# Redesigning a minibinder against a bacterial conjugal transfer protein

Target, the conjugal transfer protein: MNNLYRIHCPVCRNKTRDRIREDTVLKNYPLYCPKCKQETLIKVKNLQITTITEPDTLDAEPMNL

Starting binder: GEYDFEIELRKHGDYFIVHIDMTRKSGGKVKPFHVLFLVSKNASEKEILKILREISKENPEMDLSEKTIRRIAKRIVNLIKKA

Structure prediction before any mutation:
Amino acid sequence: MNNLYRIHCPVCRNKTRDRIREDTVLKNYPLYCPKCKQETLIKVKNLQITTITEPDTLDAEPMNL
Amino acid sequence: GEYDFEIELRKHGDYFIVHIDMTRKSGGKVKPFHVLFLVSKNASEKEILKILREISKENPEMDLSEKTIRRIAKRIVNLIKKA
């Protein structure tokens, strides 16, 4: 049985419904906080949660620069 | 080491959440990795490869080969086409 850990909202620290394992890697994952009622993009590795302010995707600029 | 992997997409607004469940077999042991990330609904294979290469660089313990990365990217592209 895998050990599951609840993610705490990085803003208000309320428990969210999302759970992770030691082997879970999240990149630009939309974490919903039921207390704040908003999404936060997070990165997770080795049970360490980091907040991302912008997705790690490039906004494509038009080729016509 | 050989990987077995399962890939699912979950719709999330204008994105998919890609869920990759992969296991590496090495010396009779099974080592799991559980990877999730956002991708645009219109993402190209090139964009998906970029994300996967970044994940590989950030997680060297996964020991992902370029061959494995390309296999995963192709399956994600095919799943997007079917969605």

Every structure and binding outcome here comes from computation rather than experiment.

## Candidate 1

Do the binder mutations H to R at position 12, V to L at 35 and F to I at 37 make binding less effective? Yes, far less, by prediction.

In the starting design, our first reference, H12 touches target P30 and hydrogen-bonds to target E39, V35 grazes target V25, and F37 rests against target K27. The candidate cannot be placed reliably, so its contacts are unknown.

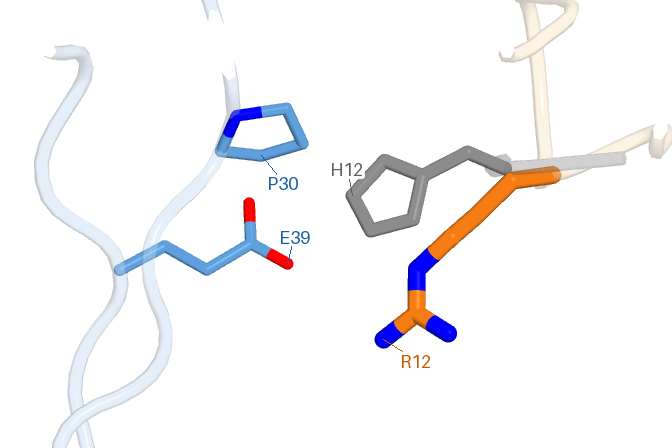
H to R at position 12, overlaid on the reference pose near target P30 and E39, with the old side chain gray, the new orange and target residues blue. Throughout, dashed lines are the polar contacts of just the one model drawn; the text goes by what most predictions agree on, which may be fewer bonds.

## Candidate 2

Do F to W at position 33, L to A at 36 and K to R at 50 leave binding unchanged? No, predicted binding rises sharply, and this becomes the reference.

Where F33 only brushes target D23, the larger W33 lies against both D23 and V25. A36 gives up target L26 but keeps target Y29 and the backbone hydrogen bonds to V25 and K27. Position 50 stays off the interface, while binder H34 trades packing against target R21 for a hydrogen bond to T24. Better coverage of V25 may help, though no mutation is tested alone.

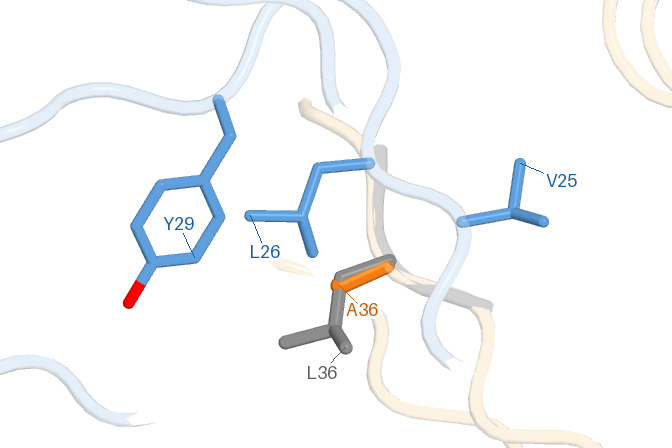
L to A at position 36, with target V25, L26 and Y29.

## Candidate 3

Would H to F at position 34, F to W at 37 and E to D at 58 be a step backward? Yes, modelled binding worsens greatly.

F34 keeps the backbone pairing, but its nonpolar ring cannot hydrogen-bond to target T24. W37 still meets target K27, whereas the shorter D58 loses its salt bridge there. Binder N59 and E61 also let go of target V25 and K45, respectively. A new backbone bond from binder L38 to target N28 apparently cannot compensate.

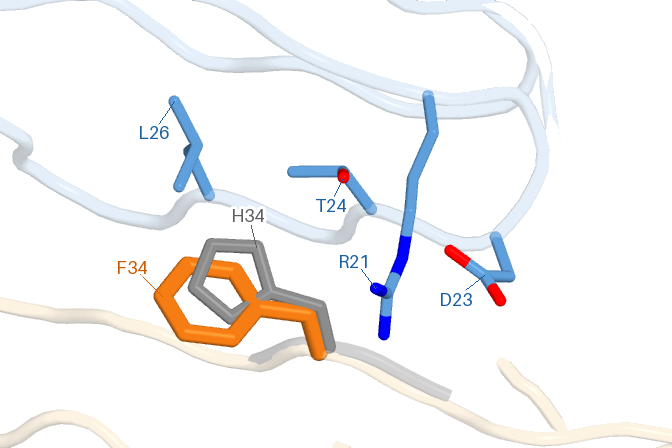
H to F at position 34, with target R21, D23, T24 and L26.

## Candidate 4

True or false: G to S at position 1, E to D at 58 and V to A at 77 would boost affinity? True, predicted affinity goes up, and all three carry forward into the reference.

D58 again loses the salt bridge to target K27 while keeping a backbone hydrogen bond to K45. Binder I51 now settles against K27, perhaps shielding the lysine's hydrocarbon stem. Positions 1 and 77 make no lasting target contact, so the source of the gain is uncertain.

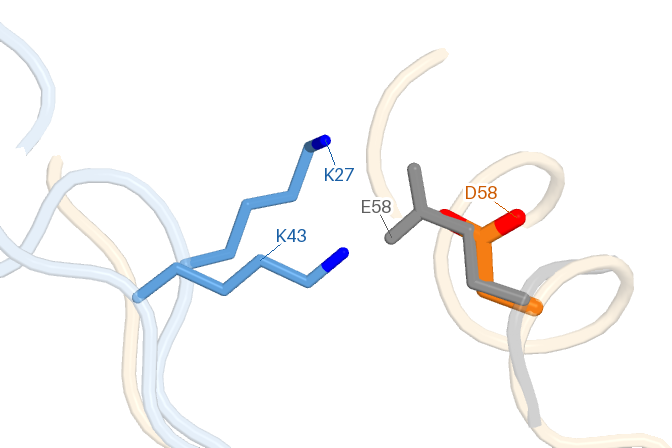
E to D at position 58, with target K27 and K43.

## Candidate 5

Is the candidate with T to V at position 23, E to A at 47 and I to V at 76 a stronger binder? No, it is predicted to be weaker.

None of these positions engages the target before or after, so contacts do not explain the decline.

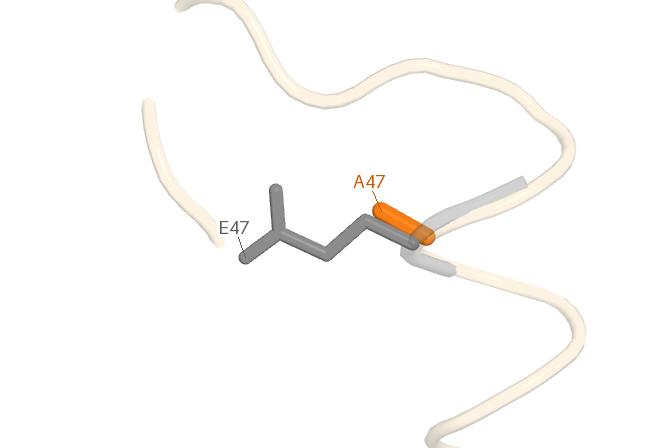
E to A at position 47, with no target residue close enough to draw.

## Candidate 6

Could you say whether K to S at position 31, K to R at 46 and E to S at 61 favor binding? No, they are computed to be highly unfavorable.

Positions 31 and 46 stay clear of the target. Short, neutral S61 loses the salt bridge to target K45, and binder N59 loses its hydrogen bond to the same lysine. Binder H12 also stops packing against target E39. Releasing K45 is a plausible cause.

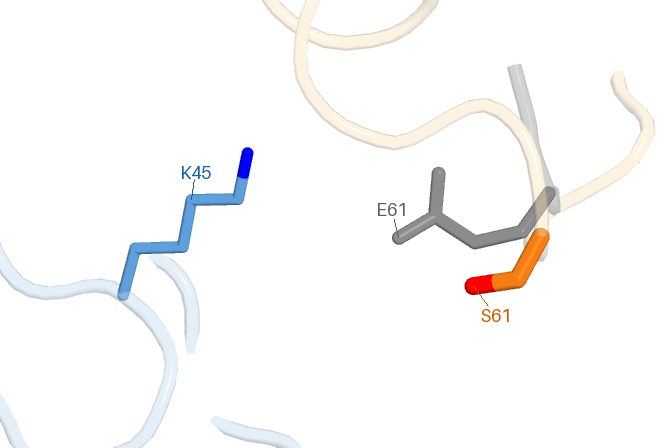
E to S at position 61, with target K45.

## Candidate 7

Do E to R at position 8, Y to R at 15 and E to A at 47 render the binder less effective? No, it is expected to bind about equally well, and the reference stays.

Unlike the tyrosine, R15 reaches target E39 and forms a salt bridge, but binder H12 loses its packing there. The two effects may cancel. Positions 8 and 47 remain out of contact.

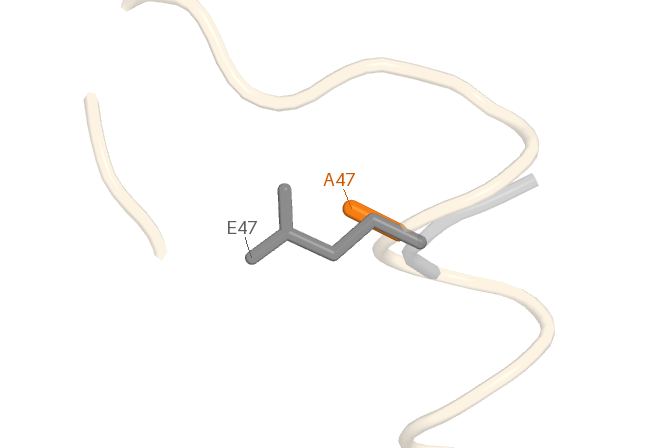
E to A at position 47, with no target residue in drawing range.

## Candidate 8

Do H to R at position 12, H to K at 34 and E to Y at 61 leave binding unchanged? No, predicted binding falls steeply.

In the reference, H12 holds target P30 and E39, H34 pairs with target D23 and V25 and bonds to T24, and E61 bridges to target K45. No dependable arrangement emerges for the candidate, perhaps because three separate polar sites change at once.

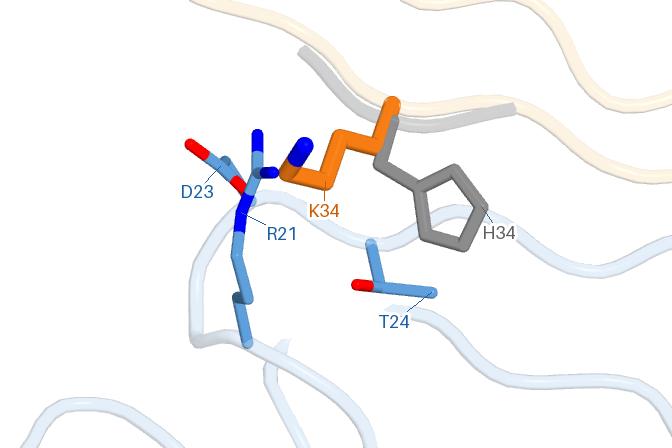
H to K at position 34, overlaid on the reference pose, with target R21, D23 and T24.

## Candidate 9

Would I to L at position 17, A to E at 36 and N to I at 59 be a step backward? Yes, computed binding is much worse.

L17 keeps target Y29 but loses P30. E36 retains the backbone pairing and reaches target L26, bringing a charge beside a nonpolar residue, which may be costly. I59 still packs but cannot donate or accept the side-chain hydrogen bonds of asparagine, and the bond to target K45 disappears. Binder H34 and E61 lose their bonds to target T24 and K45, although D58 gains a salt bridge to target K43.

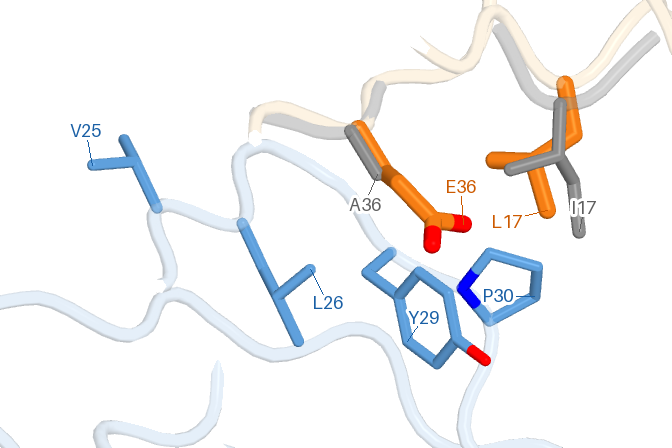
A to E at position 36 and I to L at 17, with target V25, L26, Y29 and P30.

## Candidate 10

True or false: A to T at position 36, L to M at 38 and E to V at 54 would boost affinity? False; predicted affinity drops a long way.

The binder docks differently. T36 pairs with target I49 instead of V25 and K27, and M38 leaves target P30 for Y5 and L47. V54, unable to keep the salt bridge to target K27, merely skims Q48. The original strand pairing seems to be no longer preferred.

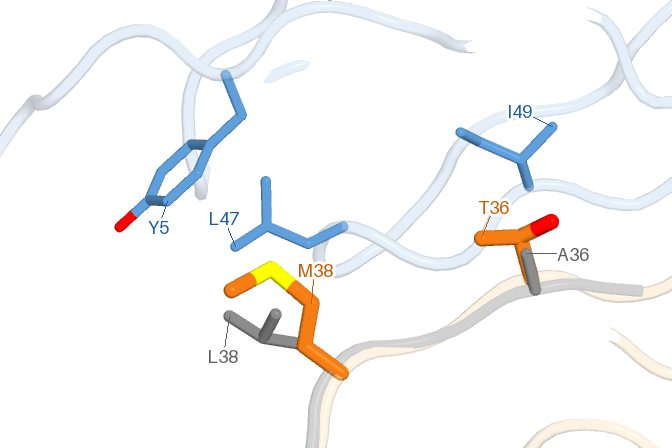
A to T at position 36 and L to M at 38, with the old binder overlaid on the new pose near target Y5, L47 and I49.

## Candidate 11

Is the candidate with W to F at position 33, A to L at 36 and D to E at 58 a stronger binder? No, it is modelled as far weaker.

These mutations restore starting residues. L36 regains target L26, and E58 bridges to target K27 and K43. However, F33 loses target V25, binder H34 shifts from target T24 to R21, and binder I51 leaves target K27. Those contacts seem to matter more than extra salt bridges.

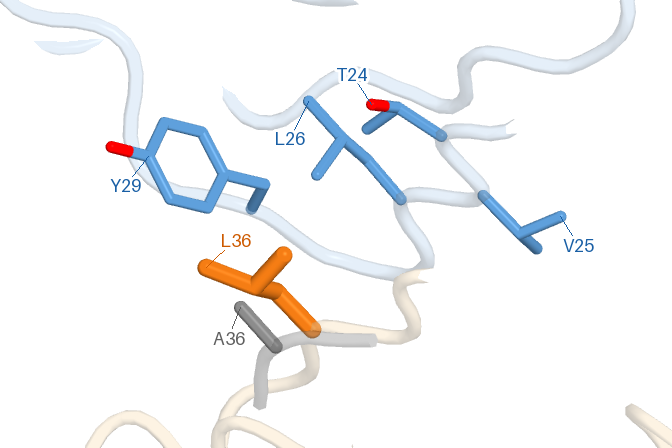
A to L at position 36, with target T24, V25, L26 and Y29.

## Candidate 12

Could you say whether H to V at position 34, F to Q at 37 and N to Y at 59 favor binding? No, the prediction is strongly unfavorable.

The mutations replace the histidine bonded to target T24, the ring against target K27 and the amide beside target V25 and K45. The modelled complex is too uncertain to show what the new side chains do.

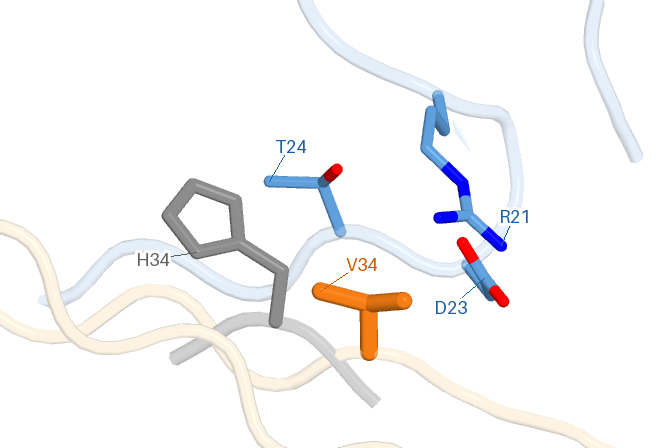
H to V at position 34, with target R21, D23 and T24.

## Candidate 13

Do E to D at position 54, D to P at 58 and M to F at 62 render the binder less effective? Yes, it is predicted to bind far less well.

The shorter D54 hardly reaches target K27, losing the salt bridge. P58 keeps the backbone bond to target K45, and F62 still meets target V25. Yet binder W33 and N59 lose V25, and binder E61 loses K45, suggesting that the rigid proline or bulky ring displaces its neighbors.

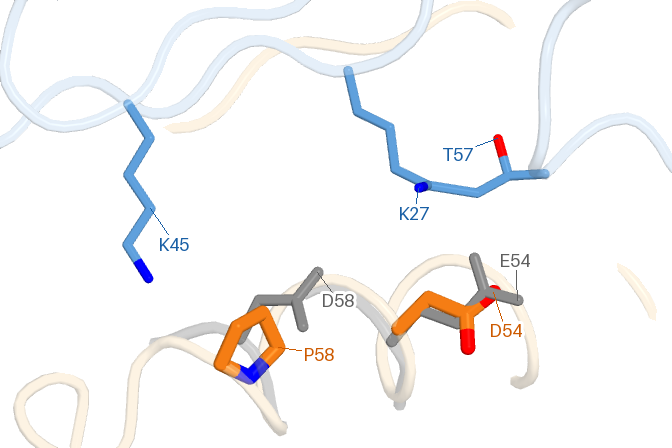
E to D at position 54 and D to P at 58, with the old binder overlaid on the new pose near target K27, K45 and T57.

## Candidate 14

Do E to D at position 2, K to R at 11 and I to L at 80 leave binding unchanged? Yes, predicted binding is about the same, and the reference stands.

Each mutation preserves charge or nonpolar character, and neither old nor new residues hold on to the target.

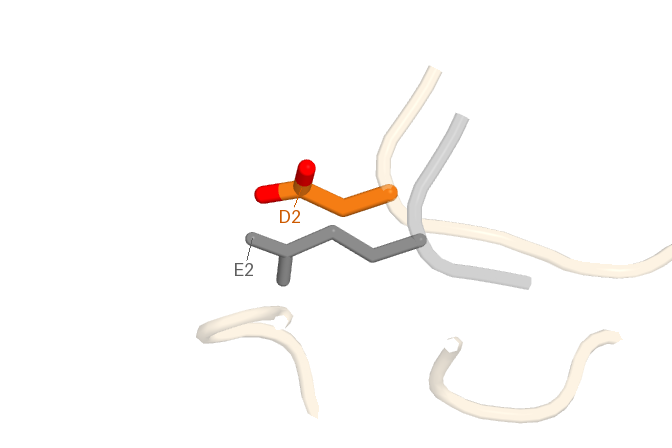
E to D at position 2, with no target residue near enough to show.

## Candidate 15

Would H to P at position 34, V to I at 35 and A to L at 36 be a step backward? Yes, a large one for predicted binding.

Proline lacks a backbone NH, and P34 loses both the pairing with target D23 and the hydrogen bond to T24. I35 packs more fully against target V25 and L36 reaches target L26, but binder W33 and N59 lose V25. New polar contacts with target R21, D23 and K43 apparently cannot offset the disturbed strand.

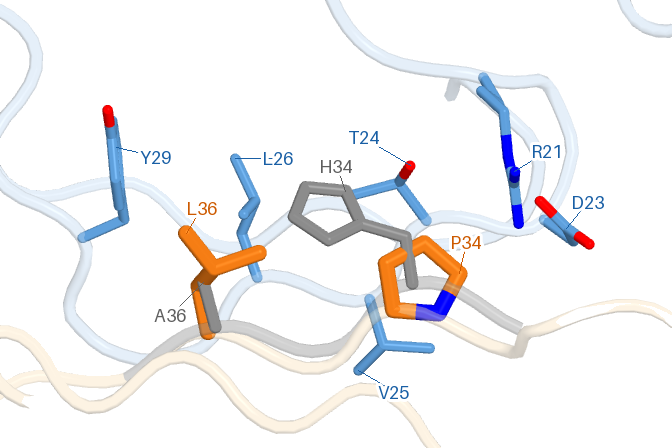
A to L at position 36 and H to P at 34, with target R21, D23, T24, V25, L26 and Y29.

## Candidate 16

True or false: I to V at position 17, H to Y at 19 and E to M at 61 would boost affinity? False; computed affinity falls sharply.

V17 keeps target Y29 and P30, and Y19 firms up a glancing contact with Y29. Uncharged M61 loses target K45, while binder N59 and H34 lose their hydrogen bonds to target K45 and T24. As in candidate 6, the missing acid may be responsible.

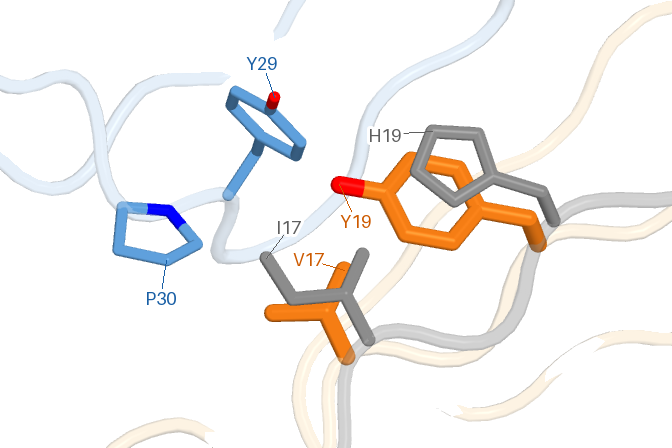
I to V at position 17 and H to Y at 19, with target Y29 and P30.

## What the target wants from a binder

Candidate 4, which includes the mutations of candidate 2, is the best design. It has a confidently modelled interface and is predicted to bind far better than the start.

Final binder: SEYDFEIELRKHGDYFIVHIDMTRKSGGKVKPWHVAFLVSKNASEKEILRILREISKDNPEMDLSEKTIRRIAKRIANLIKKA

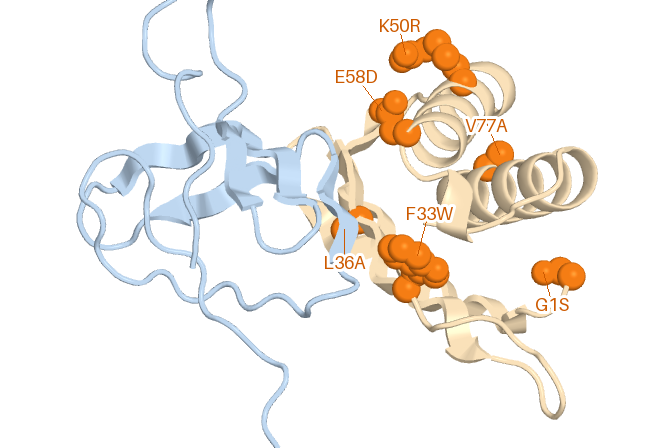
The final complex, with the target pale blue, the binder pale orange and side chains that differ from the start as orange spheres.

The predictions favor a binder strand whose positions 34 and 36 pair with the backbone of target D23, V25 and K27. Its preferred combination is a large aromatic W33 over target V25, a hydrogen-bonding H34 beside target T24 and a small A36.

Around that strand, they favor nonpolar I17 and L38 at the target's Y29 and P30 patch, with H12 bonding to target E39. Target K27 is best surrounded by the binder's hydrophobic F37, I51 and I55 and acidic E54. Target K45 is best held by the binder's D58 backbone, polar N59 and acidic E61.

The predictions argue against replacing H34, enlarging A36, shortening or neutralizing E54, and removing the charge at 61. Extra salt bridges do not guarantee a gain. Because the mutations come in groups, each single-position preference remains an inference.